# Fitting a nanobody to the helical face of ComFB

A helical surface that mixes hydrocarbon side chains with polar and charged ones poses a double problem. A binder must cover the nonpolar patches closely, yet leave each nearby polar group with either water or a hydrogen-bond partner. Here a nanobody (VHH) meets such a surface on the competence protein ComFB from Bacillota.

Target sequence: MVVNYMEEIVENYLNNVLKTDKTYADTCKCSSCMDDMMAKALNNLKPYYITTKKGEIFAEYSSLETQHQAEVITEVIKAIEFVTKNKKHQ

Starting nanobody: QVQLVETGGGLVQPGGSLRLSCTASGFSDTNVIETWYRQAPGKQRELVAVIAAMGSSTNYTDSVRGRFTISRDNTKNMVYLQMNSLKPEDTAVYYCNVFMNISWGQGTQVTVSS

Modelled complex:
Amino acid sequence: MVVNYMEEIVENYLNNVLKTDKTYADTCKCSSCMDDMMAKALNNLKPYYITTKKGEIFAEYSSLETQHQAEVITEVIKAIEFVTKNKKHQ
Amino acid sequence: QVQLVETGGGLVQPGGSLRLSCTASGFSDTNVIETWYRQAPGKQRELVAVIAAMGSSTNYTDSVRGRFTISRDNTKNMVYLQMNSLKPEDTAVYYCNVFMNISWGQGTQVTVSS
Repeated sequence: MVVNYMEEIVENYLNNVLKTDKTYADTCKCSSCMDDMMAKALNNLKPYYITTKKGEIFAEYSSLETQHQAEVITEVIKAIEFVTKNKKHQ
Repeated sequence: QVQLVETGGGLVQPGGSLRLSCTASGFSDTNVIETWYRQAPGKQRELVAVIAAMGSSTNYTDSVRGRFTISRDNTKNMVYLQMNSLKPEDTAVYYCNVFMNISWGQGTQVTVSS
């Protein structure tokens, strides 16, 4: 199965930030805003397509997450800021 | 409880340099991601730089890329922001933070005179 590994990484960071970081406690978390944040972050990150075996990600791909950690965090935070600045509801 | 103390701000001429420091107390672990933010008067706080756990990678917002450098000293649990080629638009209160953290420090004022 072919998947974009970046989607999984971004979703995990975004969910963790919005659940645990009080900086973003007032950020709207409705499904529309979450989709906008995901799209904004992913559009600013290069996709990384990998193959999985029965949905399993091999350990060699997890080292790529570590190498890109600061870049992914940057784009997740920028996406939250962008959606918050431009949201049209509470 | 994490306490964050930012230092190193000041008044500097355009083109000048400053080095900001961030001390985080209440952590004994260097396996955290640290960030710098800034907030100019009347503007929302914005991300400036990120350093990954253990210093494995760094990233910057576009407006500071190539001019600012984030670094850390894991033995002292300190993070630095080296700011070169400063411009008047860099004038702001600068805050450090730990990713997924609860609280903010007082910040440190950086003023670049035009």

All structures and binding effects described here are computed, not measured. Numbering runs sequentially along each chain and follows no antibody scheme.

At the start, the nanobody's CDR1, CDR2 and framework lie along the target helix that carries Q69, A70, I73, T74 and I77. CDR3 reaches across to target Y13, N16, V17 and K22. Each candidate is made from the running best and compared with it.

## 1. N97→L

Binder N97, in CDR3, has no stable contact with the target. Leucine brings a predicted loss, and the starting design stays. The candidate cannot be placed reliably on ComFB, and the contacts do not explain why.

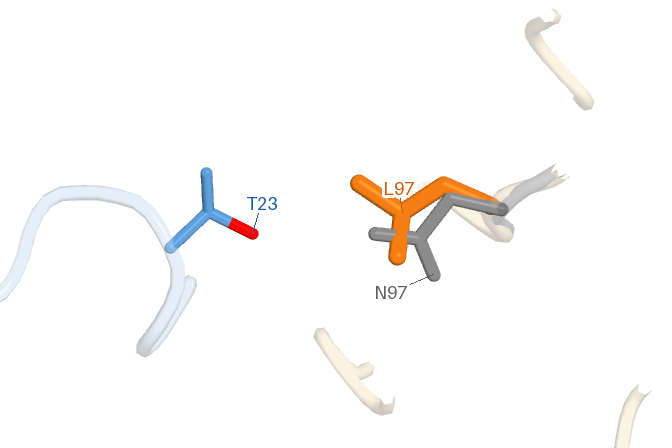
N97→L near target T23, overlaid on the earlier pose, with the old side chain gray, the new one orange and the target blue. Throughout, dashed lines are the polar contacts of just the one model drawn; the text counts only contacts that most of the models share.

## 2. N59→Y

In CDR2, N59 rests against target A70, E71 and T74. Tyrosine is predicted to be harmful and is dropped. No dependable binding mode emerges, perhaps because the ring is too large for a position so near the helix.

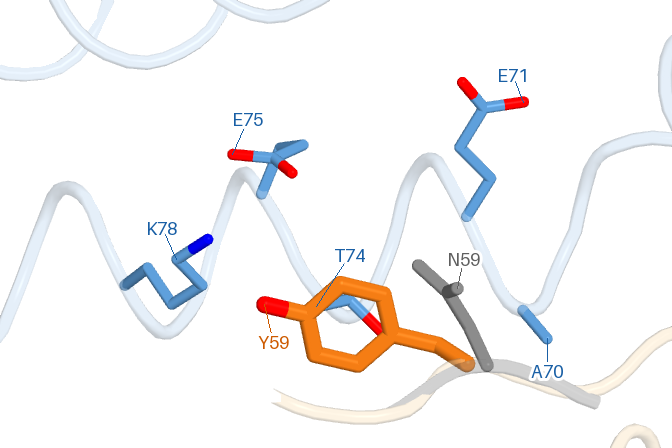
N59→Y, overlaid on the earlier pose, with target A70, E71, T74, E75 and K78.

## 3. V32→P and M100→L

V32 in CDR1 makes no lasting target contact, while M100 in CDR3 touches target N16. The pair yields a predicted gain and becomes the running best. P32 still has no steady partner, but L100 meets both N16 and V17. Branched leucine may fit this patch better, and proline may stiffen CDR1, but their contributions cannot be separated.

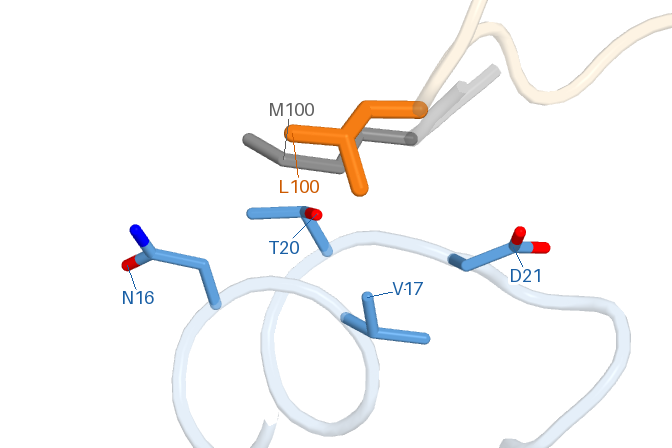
M100→L beside target N16, V17, T20 and D21.

## 4. A52→I

The methyl group of A52, in CDR2, sits against target Q69. Isoleucine causes a large predicted loss, so alanine stays. The modelled complex becomes uncertain, suggesting too little room for a branched side chain.

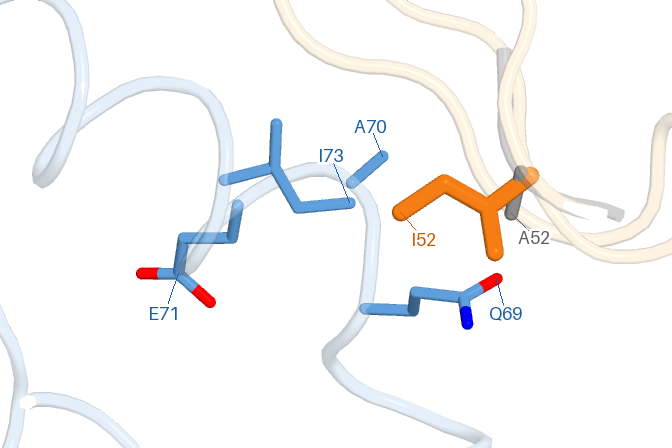
A52→I, overlaid on the earlier pose, with target Q69, A70, E71 and I73.

## 5. F99→I

F99 in CDR3 bridges two target helices, touching Y13 and V17 on one and I73 on the other. Isoleucine is predicted to be very harmful and is discarded. Its placement is unresolved. Although also hydrophobic, it probably lacks the reach and broad face that let the ring span both helices.

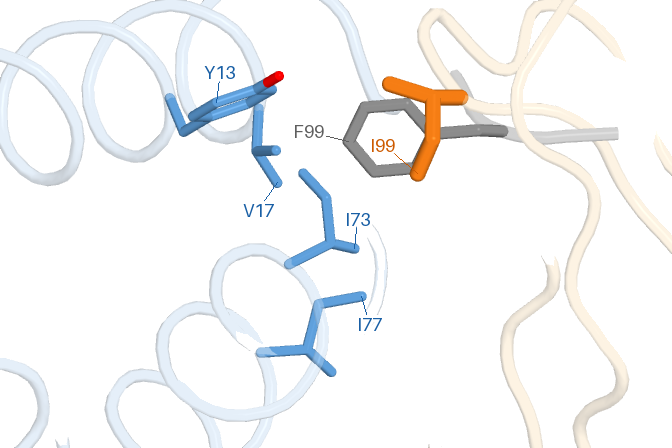
F99→I among target Y13, V17, I73 and I77.

## 6. V50→M

V50 in CDR2 makes nonpolar contact with target A70 and I73. A large predicted loss follows, and valine is retained. No convincing complex forms in the model, possibly because the longer methionine holds the two surfaces apart.

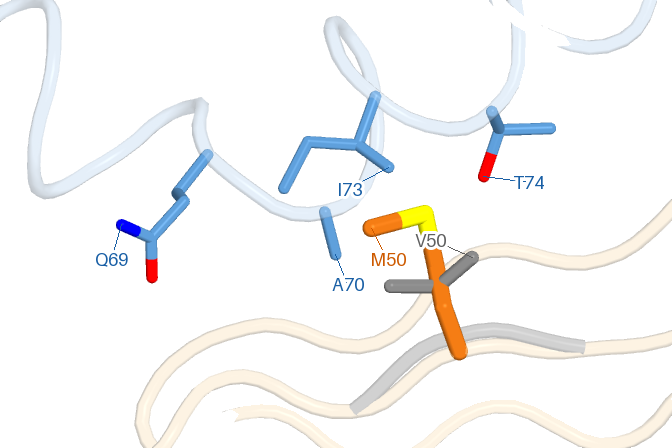
V50→M, overlaid on the earlier pose, with target Q69, A70, I73 and T74.

## 7. S28→T

S28 in CDR1 has no consistent partner on the target. Threonine is predicted to be harmless but no real help, so the running best stands. T28 likewise makes no steady contact. Elsewhere, binder W104 gains a hydrogen bond to target T23, without evident benefit.

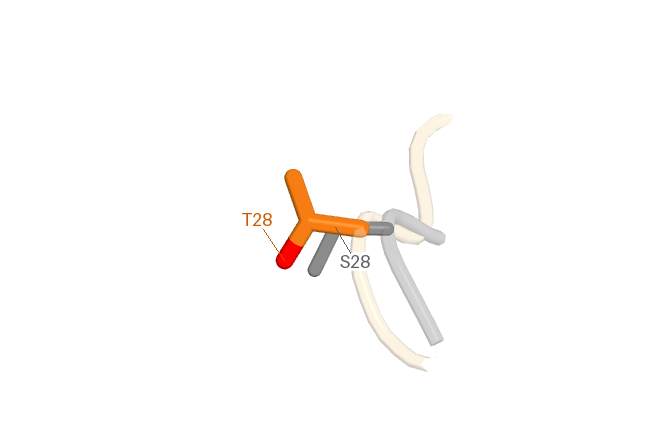
S28→T, with no target residue close enough to draw.

## 8. A52→Q

This substitution puts a flexible amide in place of the CDR2 alanine that touches target Q69. The predicted loss is large, and A52 remains. No contacts can be assigned with confidence. Since polar glutamine and nonpolar isoleucine both fare badly, size is the likelier obstacle.

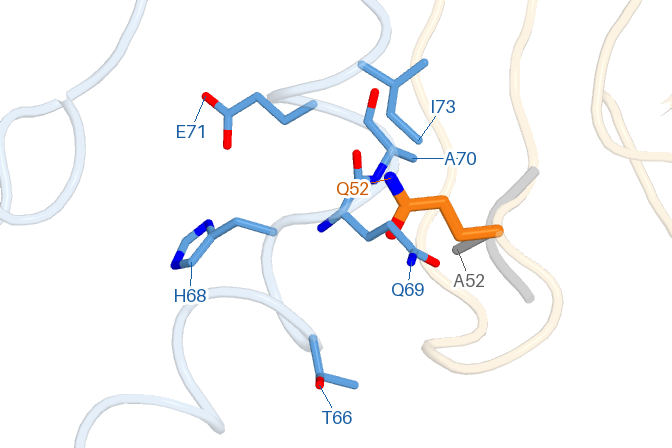
A52→Q, overlaid on the earlier pose, with target T66, H68, Q69, A70, E71 and I73.

## 9. A53→L and S57→R

In CDR2, the backbone of A53 hydrogen-bonds to target Q69, and S57 bonds to the backbone of target A70. Together the substitutions are predicted to be very harmful, and neither is kept. The nanobody has no well-defined position on the target. Added bulk may disrupt the close approach these bonds need, though either change could be responsible.

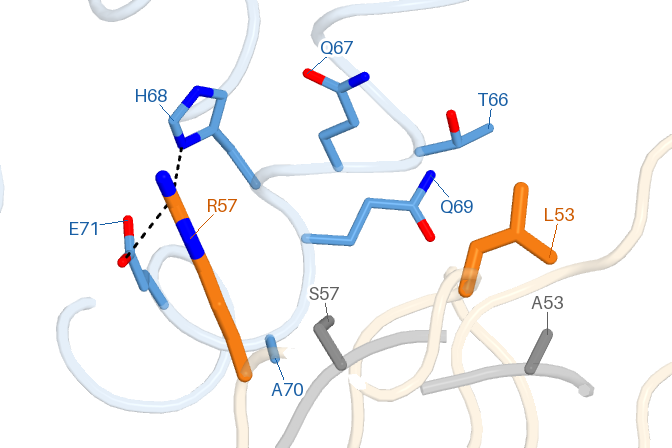
A53→L and S57→R beside target residues T66 through E71.

## 10. V50→L

Leucine adds one carbon to the CDR2 valine lying against target A70 and I73. It produces a large predicted loss and is set aside. As with methionine, the binding geometry is uncertain. This spot appears to need a compact shape as well as hydrophobicity.

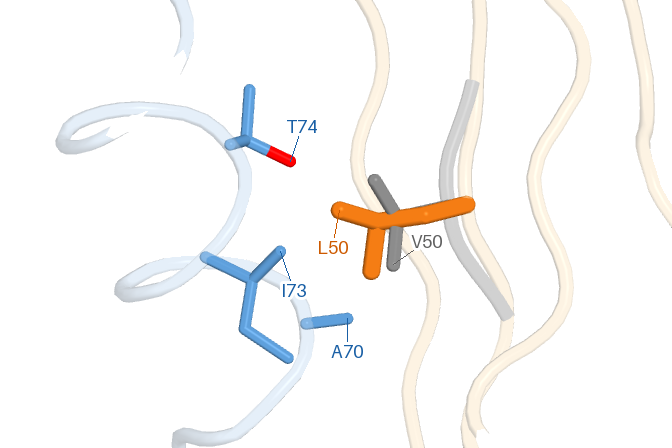
V50→L, overlaid on the earlier pose, with target A70, I73 and T74.

## 11. L100→F

L100 in CDR3 covers target N16 and V17. With phenylalanine there is a predicted loss, so leucine stays. The model gives no trustworthy arrangement. A rigid ring may adapt less well here than the aliphatic chains of leucine or methionine.

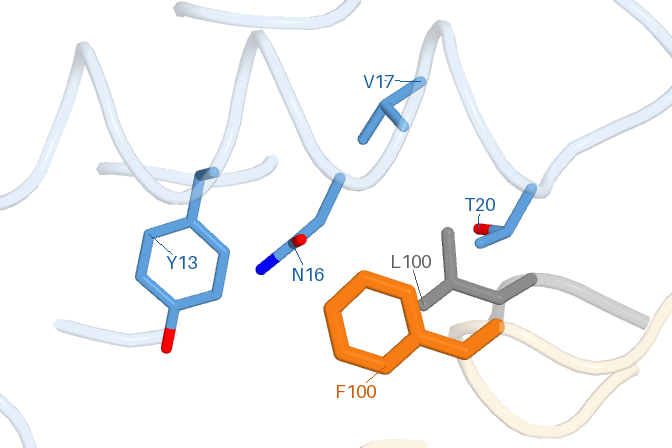
L100→F near target Y13, N16, V17 and T20.

## 12. I33→S and I102→L

I33 in CDR1 leans on target Q69 and I73, while I102 in CDR3 only grazes T20 and K22. The combination is predicted to be harmful and is not carried forward. Its contacts are uncertain. Serine plausibly gives up nonpolar cover on the helix, but L102 may share the blame.

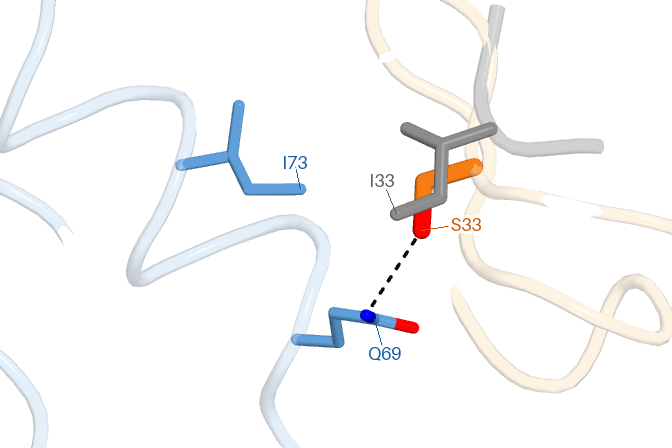
I33→S beside target Q69 and I73.

## 13. S57→D

S57 in CDR2 hydrogen-bonds to the backbone of target A70. Aspartate is predicted to be helpful and joins the running best. D57 bonds to the backbone of both Q69 and A70 and also rests against A70, while binder A53 loses its bond to Q69. A carboxylate suits the exposed NH groups found where a helix begins or bends, and such pairing may outweigh the lost bond.

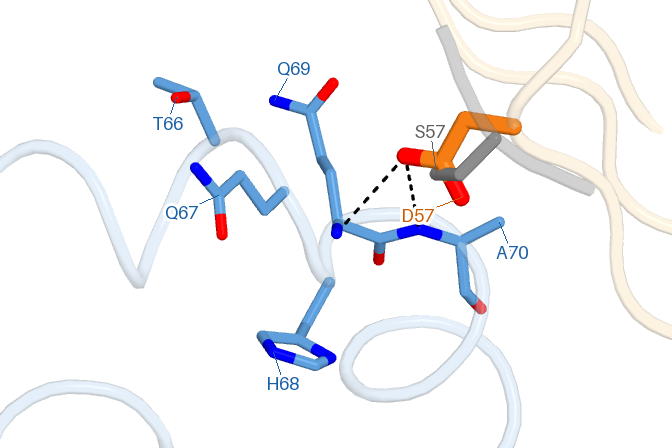
S57→D beside target residues T66 through A70.

## 14. I33→H and I102→L

In the running best, binder I33 contacts target I73, and binder I102 brushes T20 and K22. This pair incurs a large predicted loss and is rejected. No reliable complex results. Histidine's polar ring may be a poor partner for I73, although the change at 102 again prevents a clean attribution.

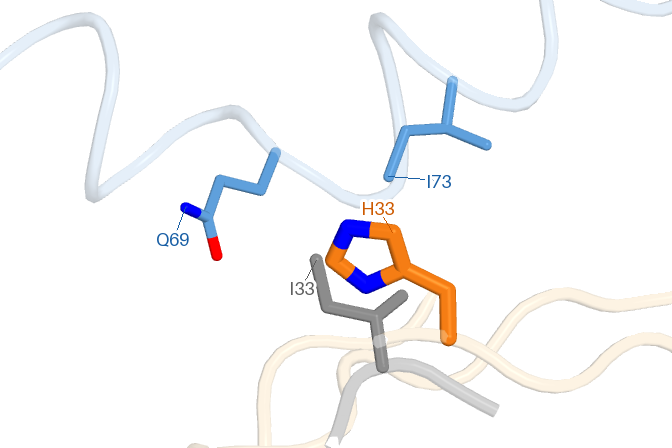
I33→H beside target Q69 and I73.

## 15. I102→S

Here the CDR3 isoleucine that skims target T20 and K22 changes alone. The result is a predicted gain and a new running best. S102 lies against K22 and hydrogen-bonds to its backbone, and binder L100 now reaches T20 as well. A small hydroxyl side chain probably suits this polar loop and lets CDR3 settle closer.

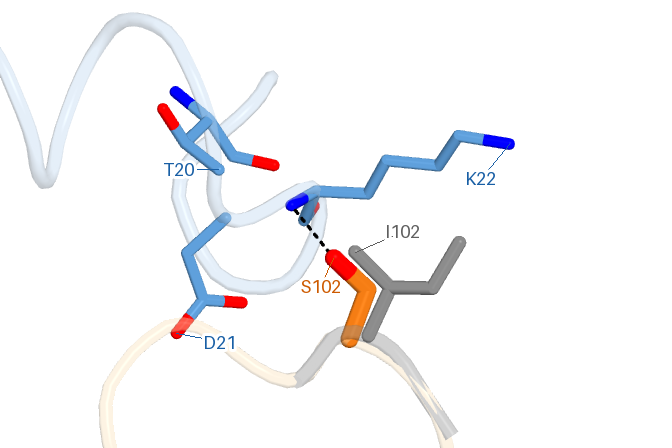
I102→S beside target T20, D21 and K22.

## 16. D57→N and L100→F

Binder D57 holds the backbone of target Q69 and A70, while binder L100 touches N16, V17 and T20. Changing both is predicted to be very harmful, and the running best is unchanged.

N57 still touches A70 but bonds to the backbone of Q67 instead. F100 keeps N16 and V17 but not T20, and binder S102 loses its bond to K22. Phenylalanine alone gives a predicted loss in candidate 11, so it probably contributes. Removing the charge at 57 may add to the cost.

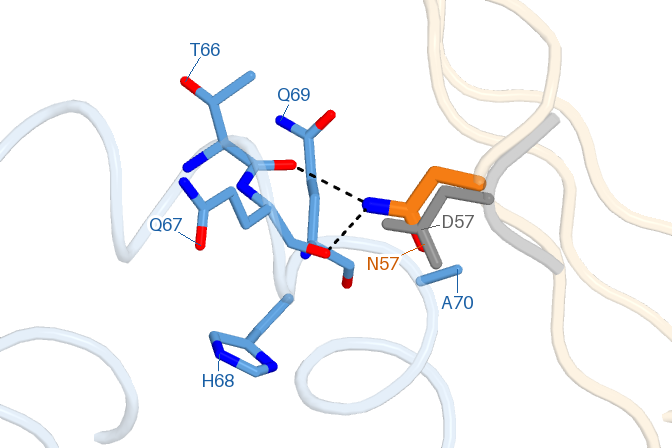
D57→N beside target residues T66 through A70.

## 17. I33→W

I33 in CDR1, now against both Q69 and I73 of the target, becomes tryptophan. A large predicted loss leaves isoleucine in place. The candidate finds no clear seat on the target, most likely because the indole is too bulky for the space beside the helix.

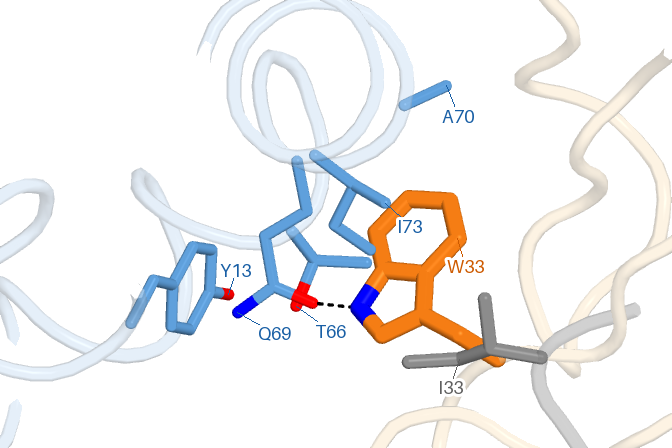
I33→W among target Y13, T66, Q69, A70 and I73.

## 18. T30→S

T30 in CDR1 lacks a persistent target contact. Serine is predicted to be neutral and is not adopted. It makes no steady contact either, so the missing methyl group seems to matter little.

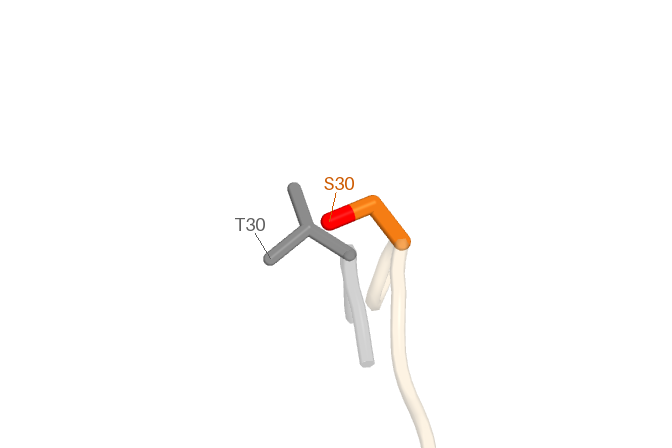
T30→S, with no target residue close enough to draw.

## What ComFB asks of a binder

The overall best is candidate 15, which carries V32→P, S57→D, M100→L and I102→S. It shows a large predicted gain over the start, and its interface is modelled with confidence.

Final nanobody: QVQLVETGGGLVQPGGSLRLSCTASGFSDTNPIETWYRQAPGKQRELVAVIAAMGSDTNYTDSVRGRFTISRDNTKNMVYLQMNSLKPEDTAVYYCNVFLNSSWGQGTQVTVSS

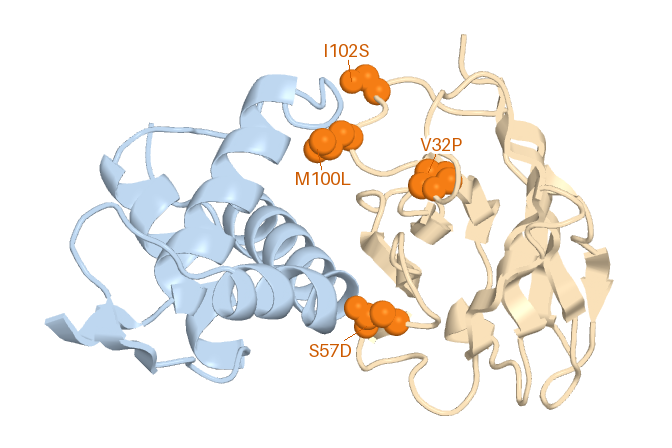
The final complex, with the target pale blue, the binder pale orange and side chains that differ from the start as orange spheres.

The predictions favor a closely fitted nonpolar center. Aromatic F99 spans target Y13, V17, I73 and I77, with aliphatic L100 alongside on N16, V17 and T20. Binder I33, compact V50 and tiny A52 together cover target Q69, A70 and I73, and the modest amide of N59 lies against A70, E71 and T74.

The framework extends this surface, although no candidate tests its role. Binder Y37 and L47 both touch target I77, and L47 also meets T74. Hydrogen bonds link binder Y37 to target Y24, binder W104 to target T23, and binder Q44 and L47 to target E81.

At the edges, the predictions favor short polar side chains that bond to the target's backbone: aspartate at 57 for Q69 and A70, and serine at 102 for K22. Conservative changes at binder positions 28 and 30 make little difference. The predictions argue against larger side chains at 33, 50, 52 and 59, phenylalanine at 100, leucine at 97 and trading the ring at 99 for isoleucine. Polar residues at 33 and bulk at 53 or 57 also look unfavorable, though that evidence comes only from paired substitutions.